# Refining a minibinder against a helix-turn-helix protein

The target is a helix-turn-helix domain-containing protein from Enterobacterales. The site is a mostly hydrophobic surface that runs along its N-terminal helical stretch and takes in a loop and parts of later helices.

Target sequence: MNTIVCRAMVFTWWIIVVMENLNKTVAFIIKKYRHEASFSQEELSDLANIHRTYLSQIERGLKCPTLHVLNDLSKALRIPLSVIIREMELYELQNK

Starting minibinder, 85 residues: LSKKEKEATKEILKKAKKAFHKYVKNFFSDDDDDDDEDDDEDDYEKFDKLLDKYKDKDTFLGYIAKLYKFFTKETDKLIKELEAA

Folding the sequences together gives this model.
């Protein structure tokens, strides 16, 4: 009986999927609010004191920002961090 | 269940635990820690304790803390089950 191996494989795949979904959620929310504020990536990255290439990677779902960076982005966007966190929660619920 | 399959599955679980630990640690990091200490068992316990302040919150940060605690515990459980099989 190889049930343990199957459980282990499904579980490890699920971990990978969770990380990918979190990256995509952050990317969507940041891009949404940057567009609504009419900021270029250059303008937003300057206001948040991060490299434009790093912001591009975040918006492409390639990197997850730290909470510190996310807070700086929220300040630059003039949106409370709690609102951005709540948007991520709602996006996760809607995303199947 | 062959000994080769047990060891391969155990290695996959260890790699997944390590990858998720790095992911969550990076998300909560304010300061740079040395990246070379990823394999330290004390690092897992230290970080698990750090997340205790978030675990009882109905927030996204609380969700992440609960996921971390669940994944690390479940991974260790599966490794023990493999060793017993």
């Amino acid at each position: 009986m190889n049930t343990i191996v199957c459980r282990a494989m499904v579980f490890t795949w699920w971990i990978i999927v969770v990380m990918e979904n979190l990256n995509k959620t952050v990317a969507f929310i940041i891009k949404k609010y940057r567009h609504e504020a009419s900021f270029s990536q250059e303008e937003l990255s300057d206001l948040a004191n991060i490299h434009r290439t790093y912001l591009s990677q975040i918006e492409r779902g390639l990197k997850c920002p730290t909470l510190h960076v996310l807070n700086d982005l929220s300040k630059a966007l003039r949106i409370p961090l709690s609102v951005i966190i709540r948007e991520m929660e709602l996006y996760e619920l809607q995303n199947k | 269940l062959s000994k080769k399959e047990k060891e391969a599955t155990k290695e996959i679980l260890k790699k997944a635990k390590k990858a998720f630990h790095k992911y969550v640690k990076n998300f909560f990091s304010d300061d740079d820690d040395d990246d070379d200490e990823d394999d330290d068992e004390d690092d897992y316990e230290k970080f698990d304790k750090l997340l205790d302040k978030y675990k009882d919150k109905d927030t996204f940060l609380g969700y992440i803390a609960k996921l971390y605690k669940f994944f690390t515990k479940e991974t260790d459980k599966l490794i023990k089950e493999l060793e017993a099989a």

All structures and binding outcomes here are computed; none is measured.

At the start, the binder's first helix lays Ile12, Leu13, Ala16, Phe20 and Tyr23 along the target from Ala8 to Asn23, and binder Phe27 reaches target Cys64 and Leu67. The third helix runs back the other way, from binder Phe60 beside target Leu22 to binder Leu82 beside target Ile4. Each design is made from the best design so far and compared with it, and only improvements are carried forward.

## Design 1: Tyr23Thr/Leu61Phe/Ile64Leu

Predicted affinity decreases following Tyr23Thr/Leu61Phe/Ile64Leu. Binder Tyr23 originally lies against target Met19, Leu22, Asn23 and Cys64, hydrogen-bonding to Asn23 and the Met19 backbone, while binder Leu61 and Ile64 meet target Leu67 and Leu22, respectively. Threonine probably cannot span the tyrosine's patch, but the variant has no reliable placement to show this.

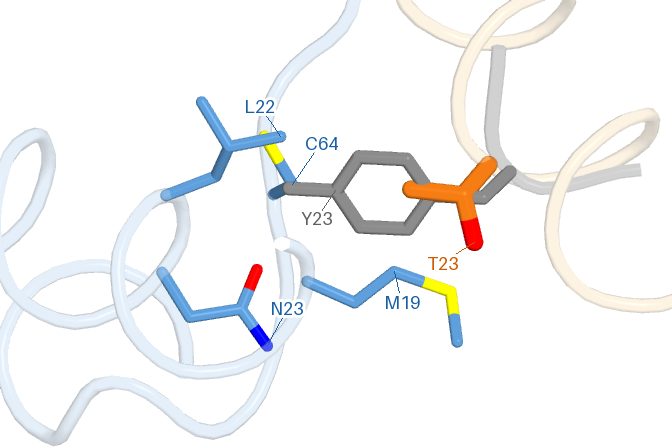
Tyr23Thr near target Met19, Leu22, Asn23 and Cys64, with the old side chain gray, the new one orange and target residues blue. In every panel, a dashed line is a polar contact in that particular model; only those that persist from model to model count as bonds in the text.

## Design 2: Ile12Tyr/Phe60Arg/Leu82Ile

In this model, Ile12Tyr/Phe60Arg/Leu82Ile appears to leave the binder far worse at binding. Binder Phe60 normally sits among target Leu22, Ile85, Met88 and Glu89, a largely nonpolar spot that may suit arginine poorly. The binding mode is uncertain, and the replacements at binder Ile12 (on target Met9 and Thr12) and Leu82 (on target Ile4) could contribute.

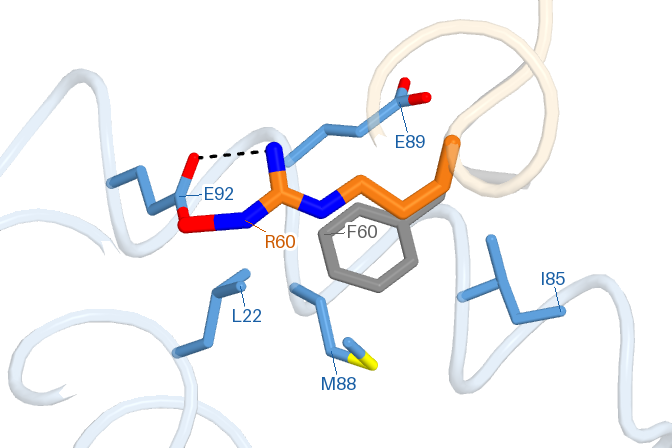
Phe60Arg with target Leu22, Ile85, Met88, Glu89 and Glu92.

## Design 3: Leu13Val/Leu67Phe

Leu13Val/Leu67Phe compromises predicted affinity. Before replacement, binder Leu13 rests on target Ala8 and Thr12, and binder Leu67 only grazes target Val18. Valine may fall short and phenylalanine may crowd its neighbours, but no trustworthy complex emerges to test either idea.

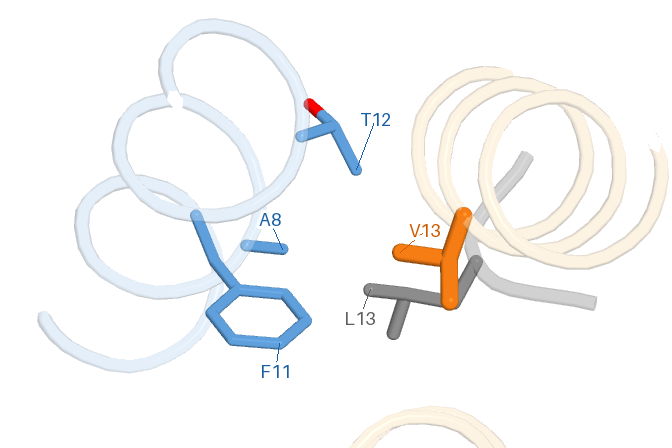
Leu13Val beside target Ala8, Phe11 and Thr12.

## Design 4: Ala16Asp

The Ala16Asp variant's computed affinity is lower than that of the best design so far. Both alanine and aspartate sit against target Thr12, so the contact survives. The likely cost is stripping water from a carboxylate where a small methyl group fits comfortably.

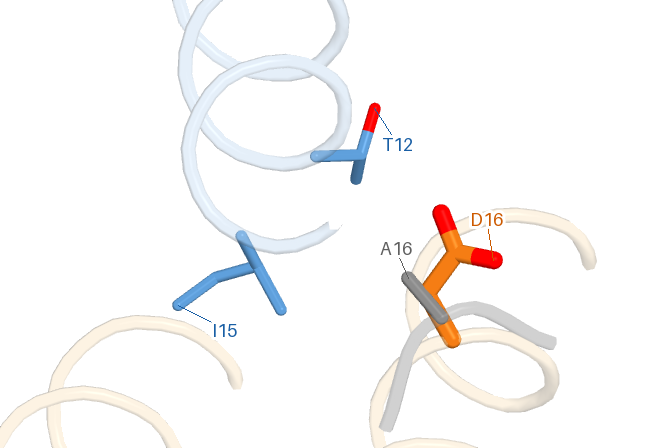
Ala16Asp beside target Thr12 and Ile15.

## Design 5: Leu13Phe/Phe60Tyr

Introduced into the binder, Leu13Phe/Phe60Tyr gives a reduced predicted affinity. Binder Phe13 keeps target Ala8 but loses Thr12. Binder Tyr60 retains the phenylalanine's packing partners and adds a backbone hydrogen bond with target Glu89. Either the lost packing or a hydroxyl in nonpolar surroundings might outweigh that bond.

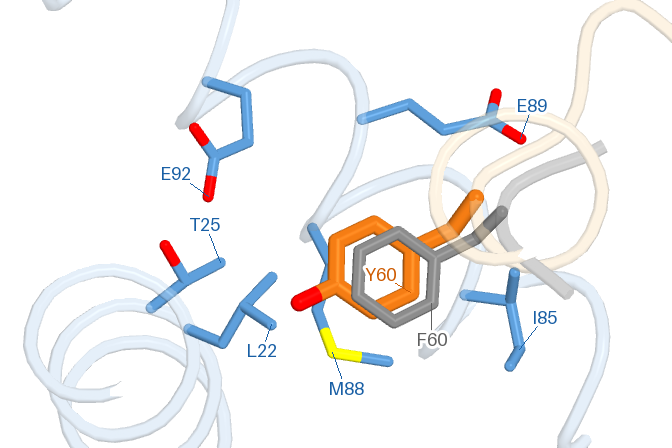
Phe60Tyr among target Leu22, Thr25, Ile85, Met88, Glu89 and Glu92.

## Design 6: Phe27Ala/Phe60Val

With Phe27Ala/Phe60Val, modelled binding deteriorates sharply. Binder Phe27 ordinarily covers target Cys64 and Leu67 and shares a backbone-to-backbone hydrogen bond with the latter. Removing its ring together with that of binder Phe60 presumably sacrifices much buried surface, and the variant cannot be placed with confidence.

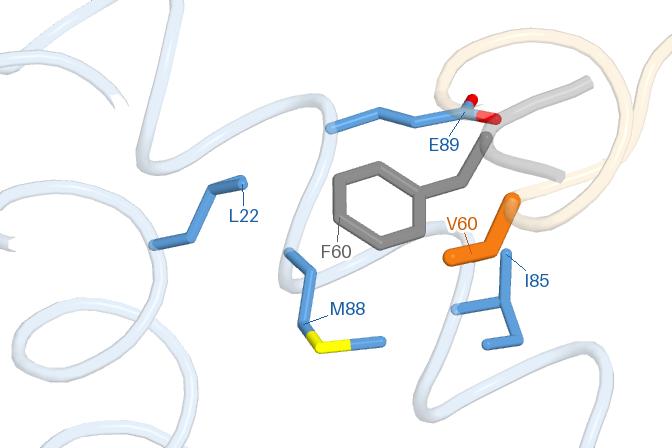
Phe60Val, laid onto the earlier design's pose, with target Leu22, Ile85, Met88 and Glu89.

## Design 7: Ile12Glu/Asn26Arg

Predicted affinity is roughly maintained following Ile12Glu/Asn26Arg. Binder Glu12 gives up target Met9 and only brushes Thr12, and binder Leu1 leaves target Val5. Where binder Asn26 skims target Cys64 and Thr66, arginine packs against Thr66 and hydrogen-bonds to target Tyr54. Gains and losses may cancel, or both may be small.

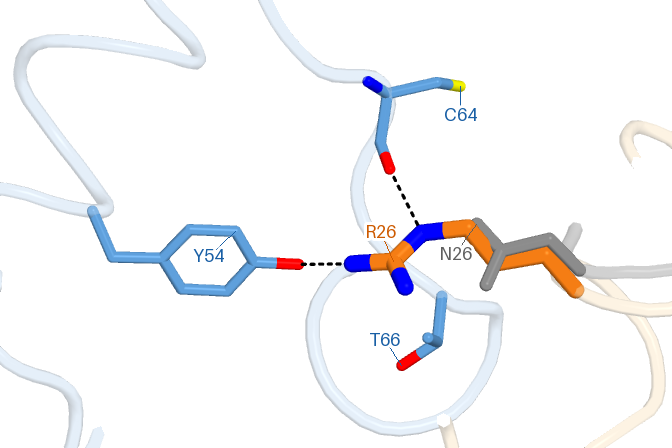
Asn26Arg with target Tyr54, Cys64 and Thr66.

## Design 8: Glu11Lys/Asn26Tyr/Thr59Ser

In this model, Glu11Lys/Asn26Tyr/Thr59Ser appears to improve binding, and it becomes the best design so far. Binder Tyr26 turns asparagine's glancing contacts into packing against target Thr66 and a hydrogen bond to target Tyr54, plausibly because its ring offers both surface and reach.

Binder position 11 has no lasting target contact before or after, and position 59 still just grazes target Glu89. Binder Tyr23 loses its bond to the target Met19 backbone. Tyr26 is the most visible candidate for the gain, but the three replacements are not separated.

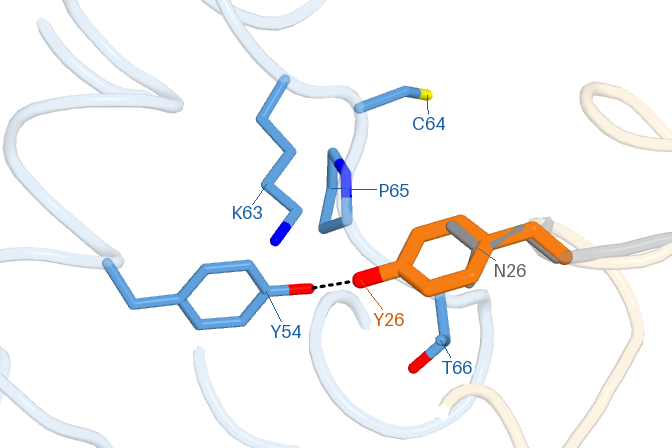
Asn26Tyr with target Tyr54, Lys63, Cys64, Pro65 and Thr66.

## Design 9: Ile12Ala

Ile12Ala leaves predicted affinity about the same and is not kept. Alanine holds target Met9 but loses Thr12. Elsewhere, binder Tyr63 gains a hydrogen bond to target Lys96, and binder Phe70 meets target Phe11. Bulk at binder position 12 seems dispensable, perhaps with help from these adjustments.

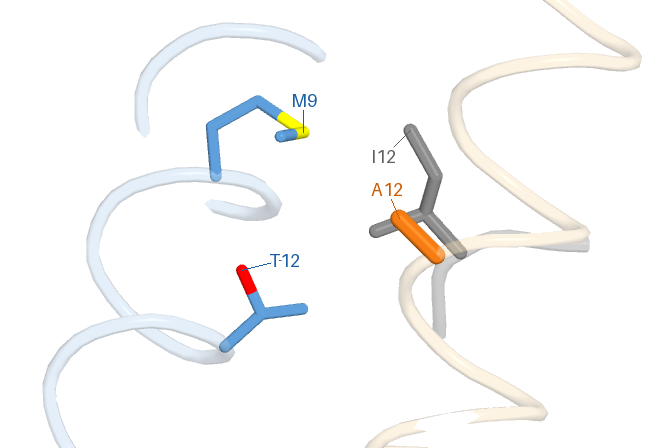
Ile12Ala beside target Met9 and Thr12.

## Design 10: Tyr23Lys

The Tyr23Lys variant's computed affinity is far lower. Lysine still lies along target Met19 and Leu22 and hydrogen-bonds to target Asn23, but the packing against target Asn23 and Cys64 is gone. This lone replacement suggests that a flexible, charged chain cannot stand in for the broad ring, even with the hydrogen bond preserved.

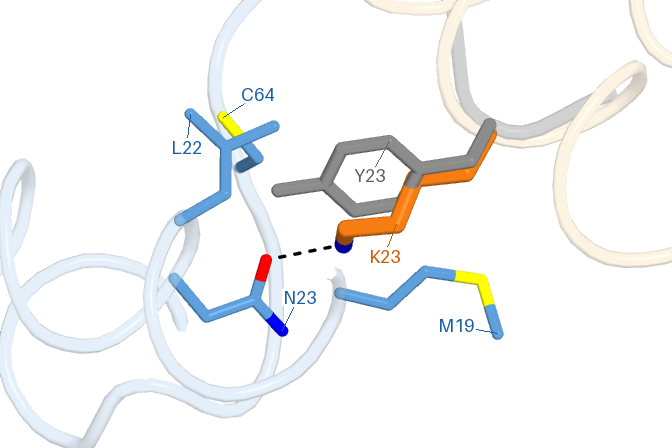
Tyr23Lys with target Met19, Leu22, Asn23 and Cys64.

## Design 11: Leu67Phe/Glu74Asp

Introducing Leu67Phe/Glu74Asp severely compromises predicted affinity. Binder Glu74 leans on target Phe11, which the shorter aspartate may struggle to reach. Binder Leu67Phe, near target Val18, has now appeared in two weaker designs, though never alone. With no dependable bound structure, the cause stays open.

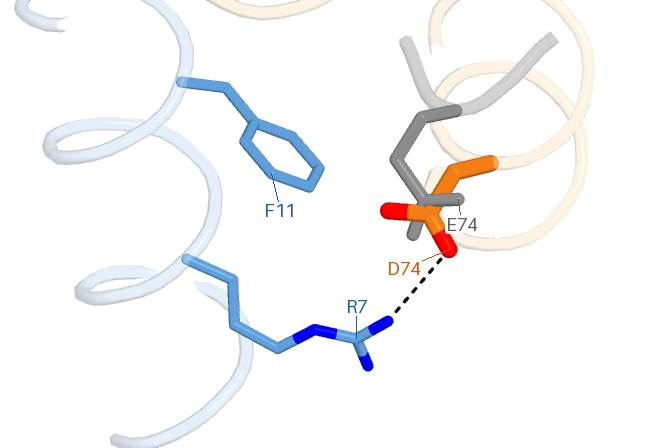
Glu74Asp beside target Arg7 and Phe11.

## Design 12: Phe20Pro/Ile64Asn/Leu82Phe

With Phe20Pro/Ile64Asn/Leu82Phe, modelled binding deteriorates greatly, and no convincing complex forms. Beforehand, binder Phe20 covers target Ile15 and Met19, binder Ile64 meets target Leu22, and binder Leu82 meets target Ile4. Proline removes the aromatic ring and probably disrupts the first helix, while asparagine brings a polar amide to a hydrophobic contact.

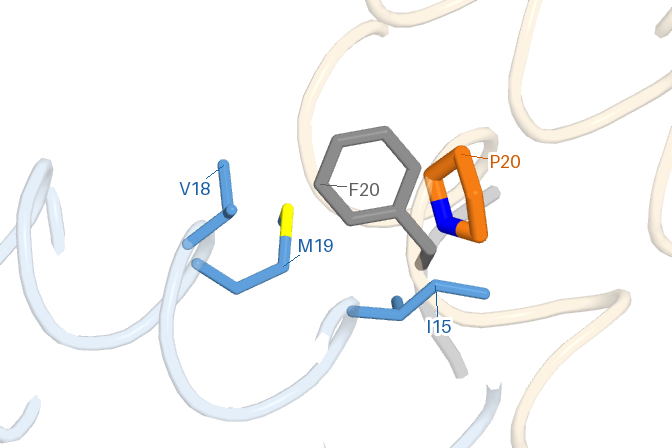
Phe20Pro with target Ile15, Val18 and Met19.

## Design 13: Phe27Tyr/Phe28Met/Thr75Phe

Predicted affinity decreases steeply following Phe27Tyr/Phe28Met/Thr75Phe. Binder Phe27 and Phe28 both press against target Leu67 in the best design so far, and binder Thr75 lightly touches target Phe11 and Ile15. The variant may disturb the first cluster or overfill the second, but its position is too uncertain to say.

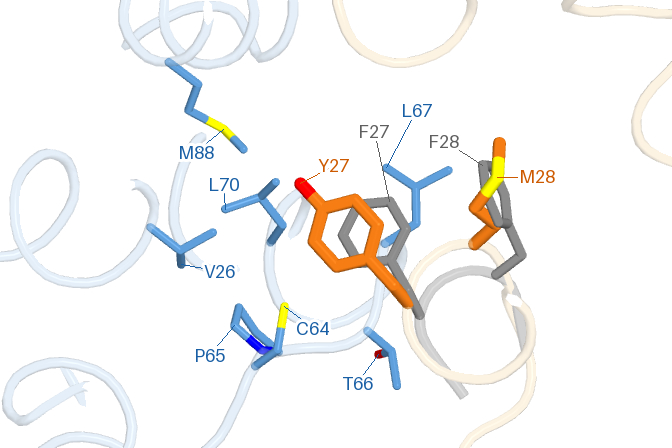
Phe27Tyr and Phe28Met with target Val26, Cys64, Pro65, Thr66, Leu67, Leu70 and Met88.

## Design 14: Lys66Arg

In this model, Lys66Arg appears to leave binding no better or worse, and it is not kept. Neither side chain engages the target steadily, and the charge is conserved. Binder Asp30 gains a hydrogen bond to target His68 and binder Leu1 loses target Asn2, with no evident net effect.

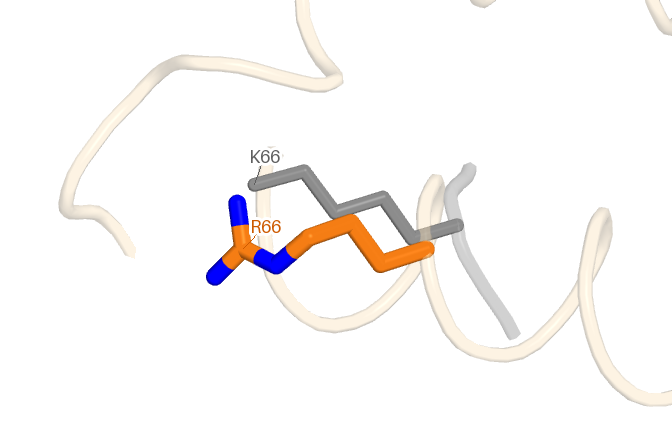
Lys66Arg, with no target residue close enough to be drawn.

## Design 15: Phe20Tyr/Tyr23His/Leu82Asn

Phe20Tyr/Tyr23His/Leu82Asn heavily compromises predicted affinity. Binder Phe20 and Tyr23 both contact target Met19, and binder Leu82 contacts target Ile4. Each replacement makes its position more polar, a plausible mismatch with these partners, although the new contacts cannot be read reliably.

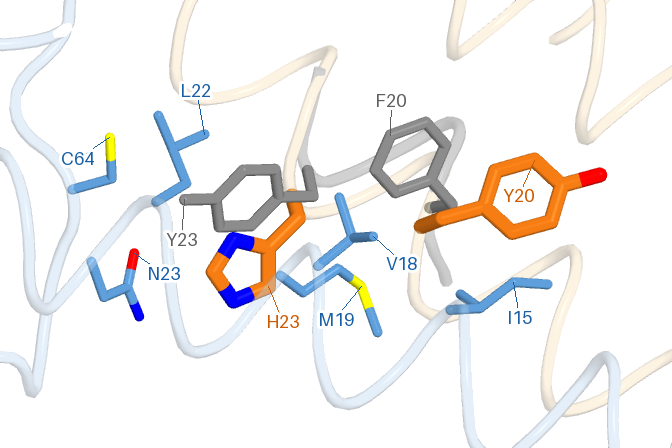
Tyr23His and Phe20Tyr with target Ile15, Val18, Met19, Leu22, Asn23 and Cys64.

## Design 16: Phe20Val/Leu61Gln

The Phe20Val/Leu61Gln variant's computed affinity is much lower. Valine offers target Ile15 and Met19 less surface than phenylalanine and is a poorer helix former. Glutamine puts an amide where binder Leu61 meets target Leu67. Either could hurt, and the bound arrangement is unresolved.

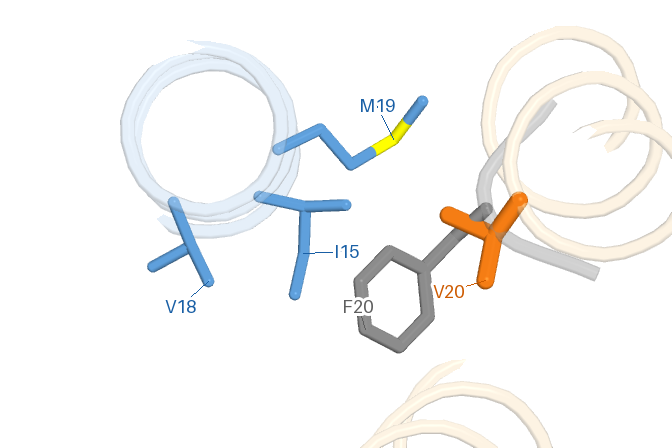
Phe20Val beside target Ile15, Val18 and Met19.

## Design 17: Tyr23Phe/Ile64Val

Introducing Tyr23Phe/Ile64Val gives a weaker predicted affinity. Binder Phe23 keeps the ring's packing partners but has no hydroxyl to bond with target Asn23. Binder Val64 no longer holds target Leu22, and binder Phe60 loses target Glu92. The missing hydroxyl, the shorter side chain or both may be responsible.

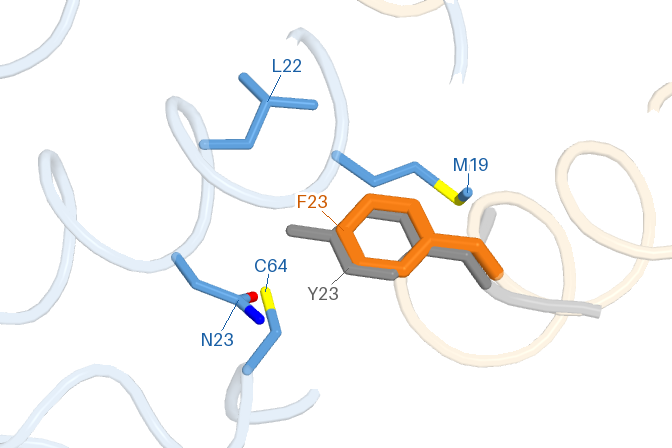
Tyr23Phe with target Met19, Leu22, Asn23 and Cys64.

## Design 18: Asp58Glu/Phe71Ile

With Asp58Glu/Phe71Ile, modelled binding improves, and both replacements are carried forward. In a binder loop, Asp58 sits near the like charge of target Glu89; glutamate just brushes that residue, and its extra length may ease the repulsion.

In the third helix, binder Ile71 keeps target Trp14 and Ile15 but gives up Phe11 and Val18. Binder Phe70 picks up target Phe11, while binder Ile64 loses target Leu22. These contacts do not establish which replacement helps.

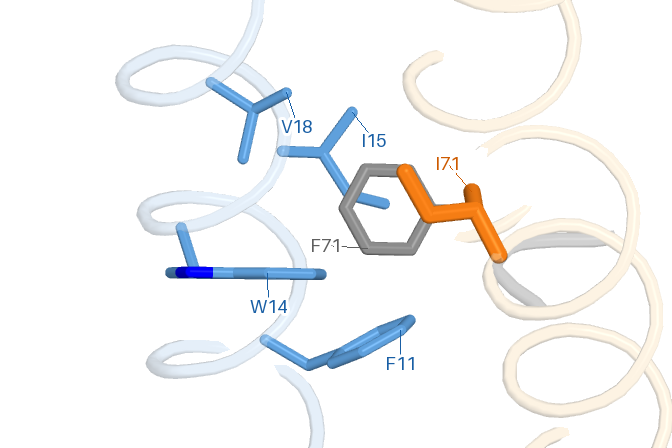
Phe71Ile among target Phe11, Trp14, Ile15 and Val18.

## Design 19: Asp30Gly

Predicted affinity increases following Asp30Gly, which is kept. Binder Asp30, in a loop, lies against target His68, whereas glycine only skims target Thr66. Elsewhere, binder Leu61 gains target Ile85. The local contacts do not explain the improvement; glycine may relax the loop, or shedding a charge may help.

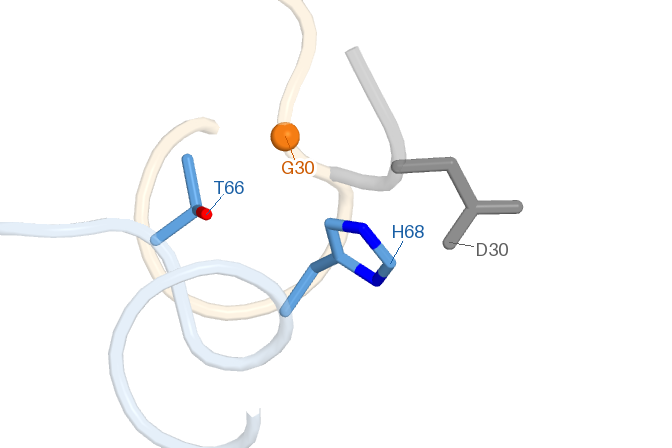
Asp30Gly near target Thr66 and His68.

## The final design

The best design overall carries Glu11Lys/Asn26Tyr/Asp30Gly/Asp58Glu/Thr59Ser/Phe71Ile. It is predicted to bind far better than the start, and its interface is modelled with confidence.

Final sequence: LSKKEKEATKKILKKAKKAFHKYVKYFFSGDDDDDDEDDDEDDYEKFDKLLDKYKDKESFLGYIAKLYKFITKETDKLIKELEAA

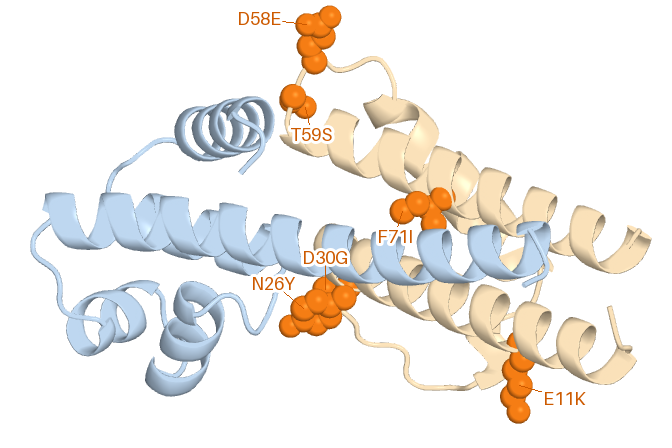
The whole final complex, with the target pale blue, the binder pale orange and side chains that differ from the start as orange spheres.

## What this target wants from a binder

The predictions favor a long hydrophobic face built around aromatic rings: binder Phe20 on target Ile15 and Met19, binder Tyr23 across target Met19, Leu22, Asn23 and Cys64, binder Phe27 on target Cys64 and Leu67, and binder Phe60 by target Leu22 and Met88. The case for Tyr23 is clearest, since the others are replaced only in combination.

Around these, the favored binder keeps a small Ala16 and aliphatic residues at 13, 61, 64 and 82. Its Phe70, Glu74 and Leu78 cover target Phe11, and its Glu81 forms a salt bridge with target Arg7. Glycine is preferred to aspartate at binder position 30. Binder Tyr26, reaching target Tyr54, and binder Ile71, on target Trp14 and Ile15, belong to favored combinations, while binder positions 12 and 66 tolerate some change.

The predictions argue against aspartate at binder position 16 and lysine at 23 and, less directly, against proline in the first helix, shrinking the rings at 20, 27 and 60, or making hydrophobic contacts polar. They favor hydrogen bonds that come with good packing, since keeping or adding one does not by itself preserve modelled affinity.